# Substitutions in a minibinder against a phasin domain-containing protein

The target was a phasin domain-containing protein from Microbacteriaceae.

Target sequence: MSNDISLFGGGGALTPPAQPLSAAVSRQLRRDLEQVQVGAHVAIAQVAARHQVQQAELASQTALRAAQEHAQSYLTATALSNTAALVSQAKSHAKVTPEAGPFLEAIVTGYVQGTVQRLNKGL

Starting binder sequence: MSEEEEELIERIEEKFDEFFDENPELLEEIIELEAELAEDPDDEDFEEKKEEAQELKQEFMKKLFKLFSKLMKMVGEYLEEEEEEED

Here is the predicted structure of the unmutated complex.
Amino acid sequence: MSNDISLFGGGGALTPPAQPLSAAVSRQLRRDLEQVQVGAHVAIAQVAARHQVQQAELASQTALRAAQEHAQSYLTATALSNTAALVSQAKSHAKVTPEAGPFLEAIVTGYVQGTVQRLNKGL
Amino acid sequence: MSEEEEELIERIEEKFDEFFDENPELLEEIIELEAELAEDPDDEDFEEKKEEAQELKQEFMKKLFKLFSKLMKMVGEYLEEEEEEED
């Protein structure tokens, strides 16, 4: 895992002493959820960047184009906020029920994928 | 990962597809209203459109977290079934 040359040492500085397998699984799940959030940030930022390039290429700026860029930026920021809220909830559940991990990842990923698809299409 | 776990993950993914397919008008209406607000801040209906956009955003968030709760209930029921089968 990240930064981890030791058996179950995580990338976090707060790795406890030797511990049961469920604790190691829980730390891995939290890292996995954080990676999903990072991936969401990248995917949403890539959508925003592509739209910015498209708008710049249409150089004959109109009030309509400026309004579309503003709405797009707002919706991108909202999507990031919603993703962070879902990841926070998923992390809380993962601390209590680590065996739900794959399903928590699927839930957050499902929102992110659906949101990115709709932002691409509707923007 | 077991076959049952894979099936549950597929069901979760299907539920998000359904969610977005069942609520396309909310997202599209929010986008349209925000674009109208940015285009014409002197619109006679500006405050009304602003309030409508805020209400639609709140409605979307409510539906999203309602789906999240349903999915967690579905996951919890699956996990309880797995424990019973081991007994």

All structures and binding effects below were predicted rather than measured, and experiments might show otherwise.

## 1. I9->E and L71->P

Binder I9 in helix 1 lay against target F103 and A106, and binder L71 in helix 3 touched target I107. The candidate came out behind the starting design in the prediction. It could not be placed reliably on the target. A charge in a nonpolar patch, a helix-breaking proline, or both may have been responsible.

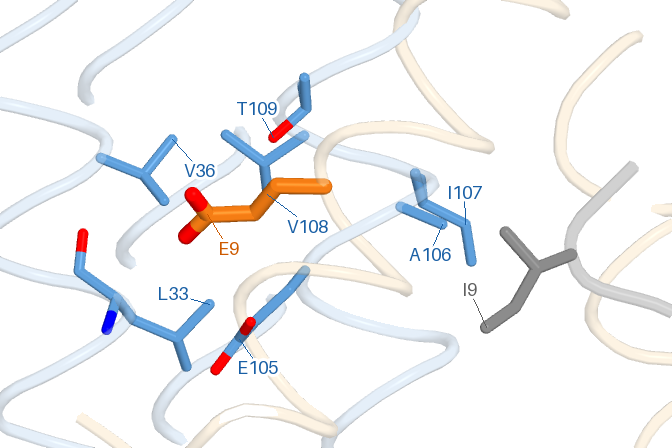
I9->E overlaid on the earlier pose, with the old side chain gray, the new one orange and target residues, including A106 and I107, blue. Each close-up shows one of several predicted models, with close polar atoms joined by dashes; the text follows the consensus of the predictions, so the two can differ.

## 2. I31->R

In helix 2, binder I31 contacted target L75. Predicted affinity decreased with arginine, leaving the starting design as the incumbent. No dependable binding mode emerged, perhaps because a charged group suited the neighboring leucine poorly.

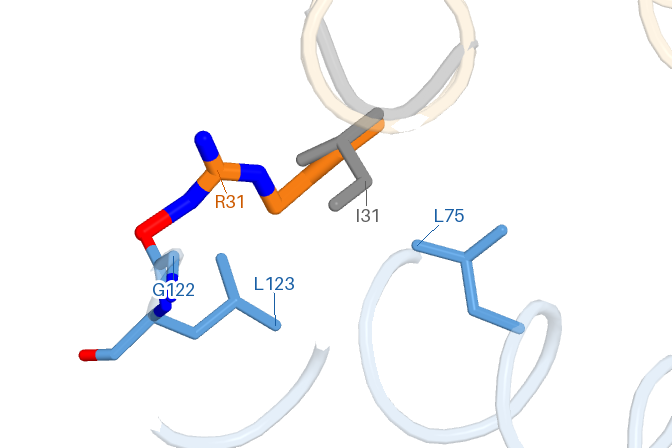
I31->R beside target L75, G122 and L123.

## 3. I30->V and F68->Y

Binder I30 in helix 2 only grazed target L75, whereas binder F68 in helix 3 sat among target L86, Q89, H93 and I107. The modelled interaction got weaker, and the binder's placement was uncertain. Burying a hydroxyl at position 68 was a plausible cost, although this candidate did not separate the substitutions.

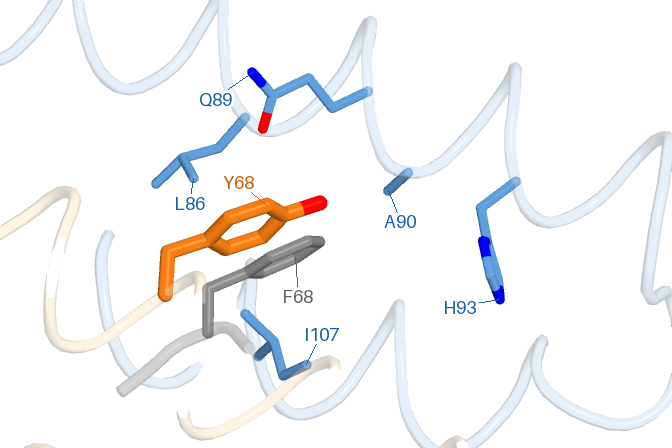
F68->Y with target L86, Q89, H93 and I107.

## 4. F68->I

This candidate changed only binder F68, removing the ring that met target L86, Q89, H93 and I107. It fell behind the incumbent in the prediction and gave no trustworthy complex. The shorter, branched isoleucine probably could not fill the same space.

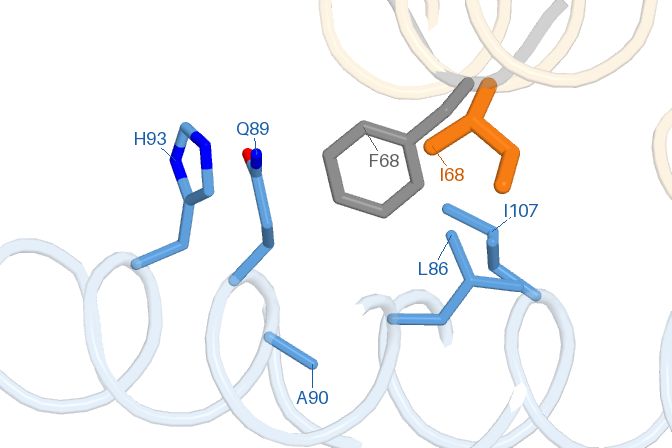
F68->I overlaid on the earlier pose, among target L86, Q89, H93 and I107.

## 5. E34->V

Binder E34 in helix 2 rested against target A71 and Y74. With valine, predicted affinity increased, and the candidate became the incumbent.

V34 kept both partners, suggesting that their methyl group and aromatic ring preferred a nonpolar neighbor. Binder I30 gained contact with target Y74, while binder K57 exchanged its hydrogen bond and packing with that tyrosine for contact with target T78.

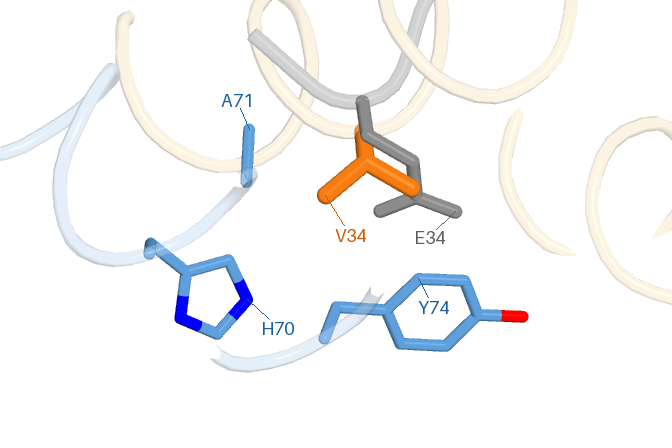
E34->V beside target H70, A71 and Y74.

## 6. E28->K and M72->Q

Binder E28 in helix 2 had no persistent target contact, while binder M72 in helix 3 touched target H93 and L104. The modelled interaction became much weaker, with no reliable arrangement of the chains. A polar amide beside the target leucine may have been costly, but the charge reversal could also have contributed.

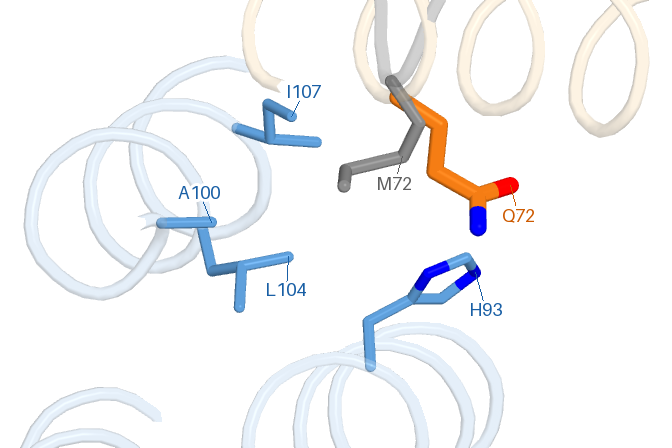
M72->Q overlaid on the earlier pose, near target H93 and L104.

## 7. E83->D

Near the end of helix 3, the incumbent's E83 made no lasting contact with the target. Predicted affinity was essentially unchanged, and the substitution was not kept. D83 also found no steady partner, so shortening this acidic side chain probably mattered little.

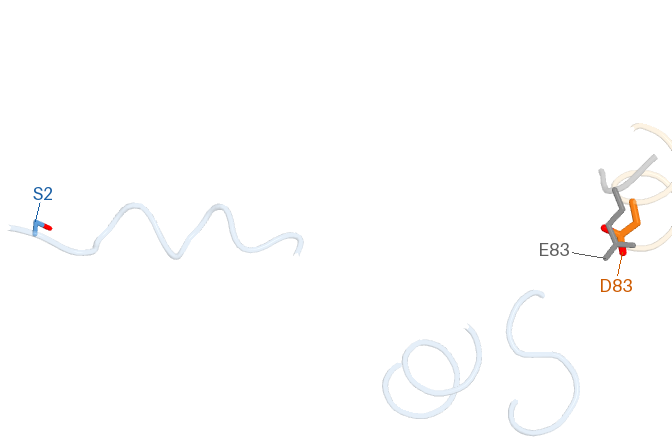
E83->D shown with target S2.

## 8. V75->L

Binder V75 in helix 3 nestled against target A100 and F103. The leucine candidate came out far behind in the prediction and could not be positioned with confidence. Because both side chains are nonpolar, the likely problem was size or shape in a tight space.

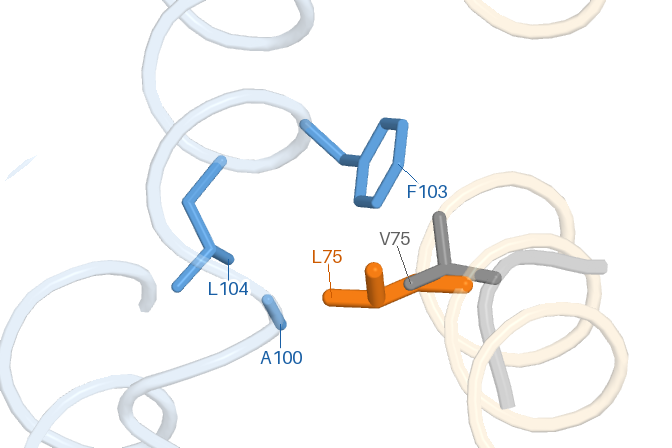
V75->L overlaid on the earlier pose, beside target A100, F103 and L104.

## 9. K57->I and E86->A

In helix 3, binder K57 touched target T78, and binder E86 had no stable target partner. Predicted affinity decreased sharply, and the binding geometry was unresolved. Isoleucine may have lacked the reach and flexibility of lysine, though an effect of E86->A could not be excluded.

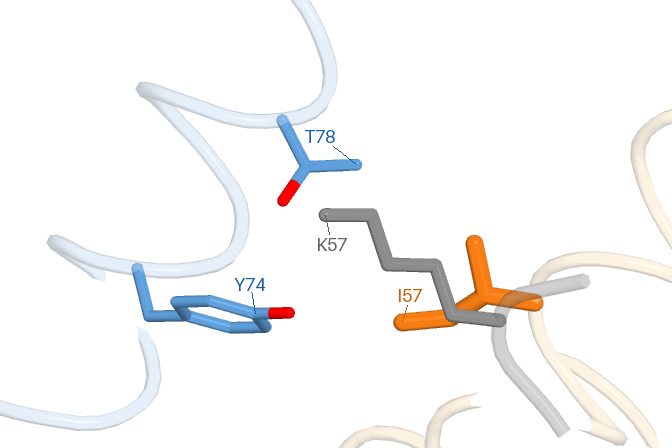
K57->I near target Y74 and T78.

## 10. E13->Y and D17->E

Neither E13 nor D17, both in binder helix 1, engaged the target consistently. The modelled interaction got stronger, and both substitutions were carried forward.

Y13 lay across target A106, T109 and G110, whose small size probably left room for a ring. The longer E17 formed a salt bridge with target R118. Either or both could have supplied the gain.

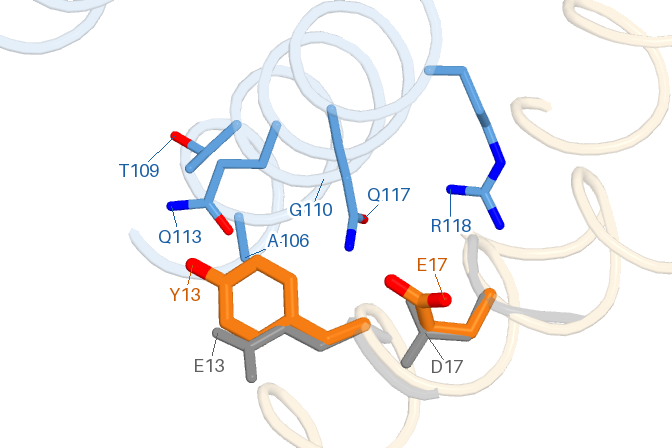
E13->Y and D17->E with target A106, T109, G110 and R118.

## 11. I31->Y

The incumbent's I31 contacted target L75 and L123. Tyrosine came out ahead in the prediction and was retained.

Y31 preserved those contacts and reached target Q68 and A71, so the ring probably helped by covering more surface. Binder V34 gained contact with target H70, and binder K57 with target Y74. The salt bridge from binder E17 to target R118 was lost, suggesting that it was dispensable.

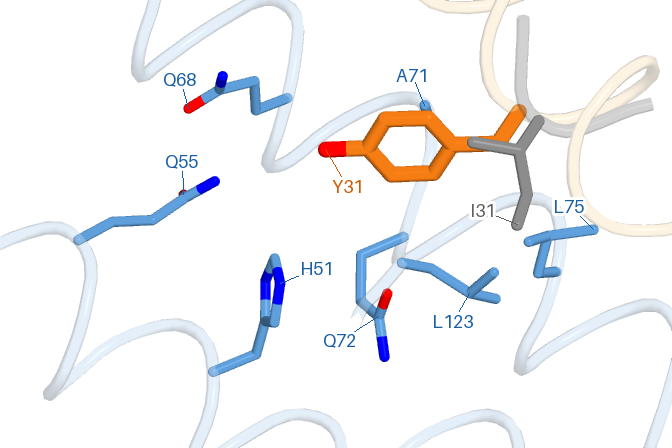
I31->Y among target Q68, A71, L75 and L123.

## 12. M72->L

Leucine replaced binder M72, which lay against target H93 and L104. The candidate was about level in the prediction, so the incumbent stayed. L72 kept only the contact with target H93, which suggested some tolerance for a different nonpolar shape here.

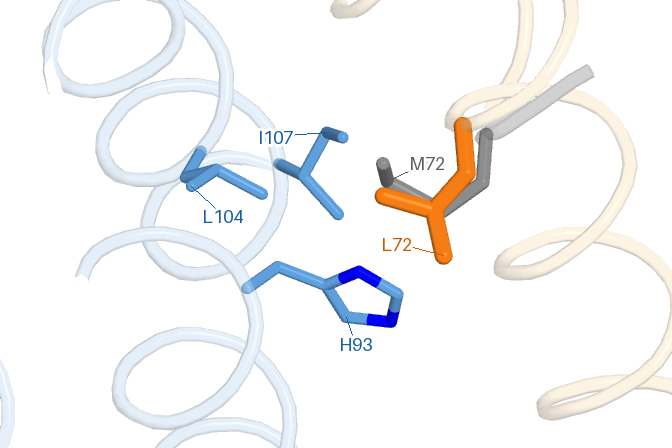
M72->L near target H93, L104 and I107.

## 13. Y31->N

Binder Y31 spanned target Q68, A71, L75 and L123. With asparagine, the modelled interaction got far weaker. N31 touched only target L75, and the contacts of binder V34 with target H70 and binder K57 with target Y74 disappeared. The small polar amide apparently could not replace the ring's broad packing.

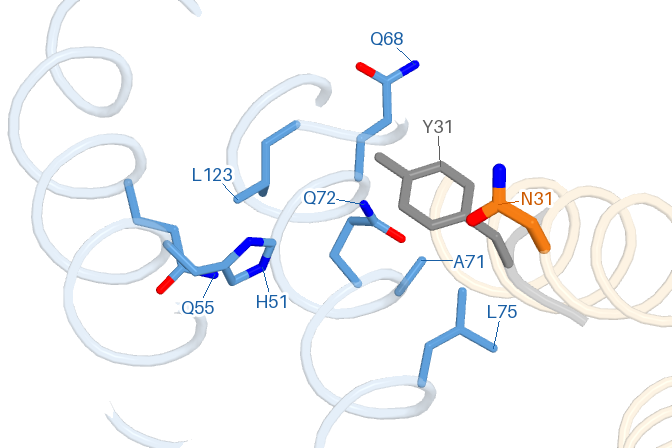
Y31->N with target Q68, A71, L75 and L123.

## 14. F20->N and V75->F

Binder F20 in helix 1 covered target Y111, G114, T115 and R118, while binder V75 touched target F103. A large decrease in predicted affinity followed, and no credible bound structure was obtained. Lost aromatic packing at position 20 and crowding at position 75 were both plausible causes.

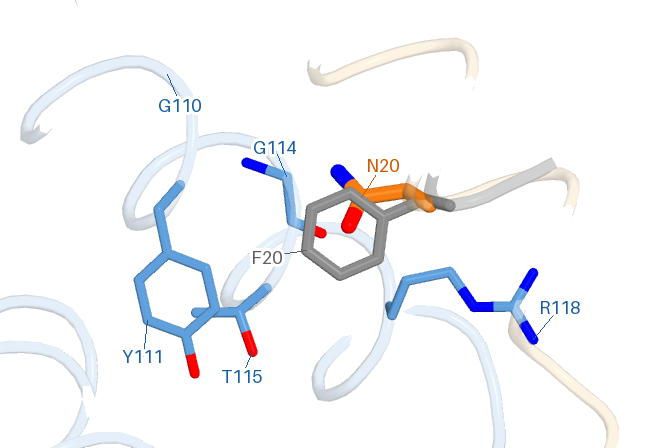
F20->N overlaid on the earlier pose, beside target Y111, G114, T115 and R118.

## 15. F68->Y

Tyrosine was now the sole substitution, replacing binder F68 amid target L86, Q89, H93 and I107. The prediction put this candidate far behind the incumbent.

The binder shifted, leaving Y68 without a steady partner. Binder V34, K57 and L64 lost contact with target H70, Y74 and N82, respectively. The original site probably could not accommodate the added hydroxyl.

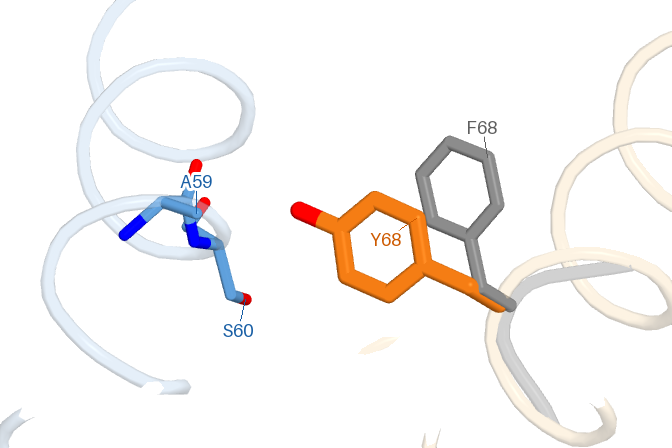
F68->Y with the old binder overlaid on the new pose, shown with target A59 and S60.

## 16. E5->Q and M61->T

Binder E5 in helix 1 touched target F103, and binder M61 in helix 3 only brushed target N82 and A85. Predicted affinity increased, and both substitutions were kept.

Q5 maintained the contact with target F103 without a charge, while T61 packed against and hydrogen-bonded to target N82. Binder M1 also gained contact with target P102. The neutral amide and the new hydrogen bond may each have helped, but their contributions were not separated.

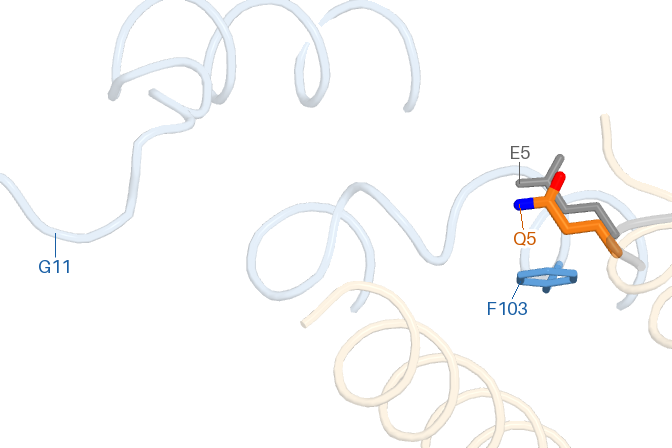
E5->Q with target G11 and F103.

## Final design and target preferences

Candidate 16 was the best overall and came out far ahead of the starting design in the prediction, with a confidently modelled interface. It carried E5->Q, E13->Y, D17->E, I31->Y, E34->V and M61->T.

Final binder sequence: MSEEQEELIERIYEKFEEFFDENPELLEEIYELVAELAEDPDDEDFEEKKEEAQELKQEFTKKLFKLFSKLMKMVGEYLEEEEEEED

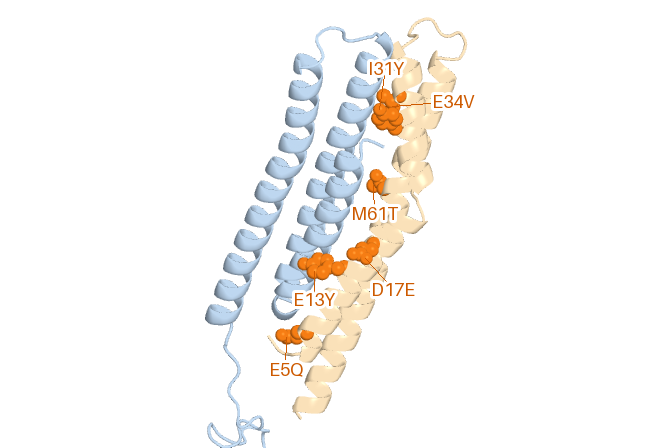
The final complex, with the target pale blue, the binder pale orange and side chains that differ from the start as orange spheres.

The predictions favored a largely nonpolar face across all three binder helices. In helix 1, binder L8, I9, I12, F16 and F20 followed the target helix from F103 to R118, where binder D21 added a salt bridge. In helix 3, binder L64, F65 and F68 gathered around target L86, and binder L71, M72 and V75 extended the packing toward target F103.

Single substitutions gave the clearest preferences in the binder: a broad aromatic side chain at 31, a compact nonpolar one at 34, phenylalanine at 68 and the small valine at 75. Position 72 accepted methionine or leucine. Tyrosine at 13, a neutral amide at 5 and a short hydrogen-bonding residue at 61 were favored only as members of paired substitutions.

The predictions argued against arginine or asparagine at binder position 31, tyrosine or isoleucine at 68, and extra bulk at 75. Less directly, paired substitutions cautioned against polar replacements at 9, 20 and 72, isoleucine at 57, and proline within helix 3.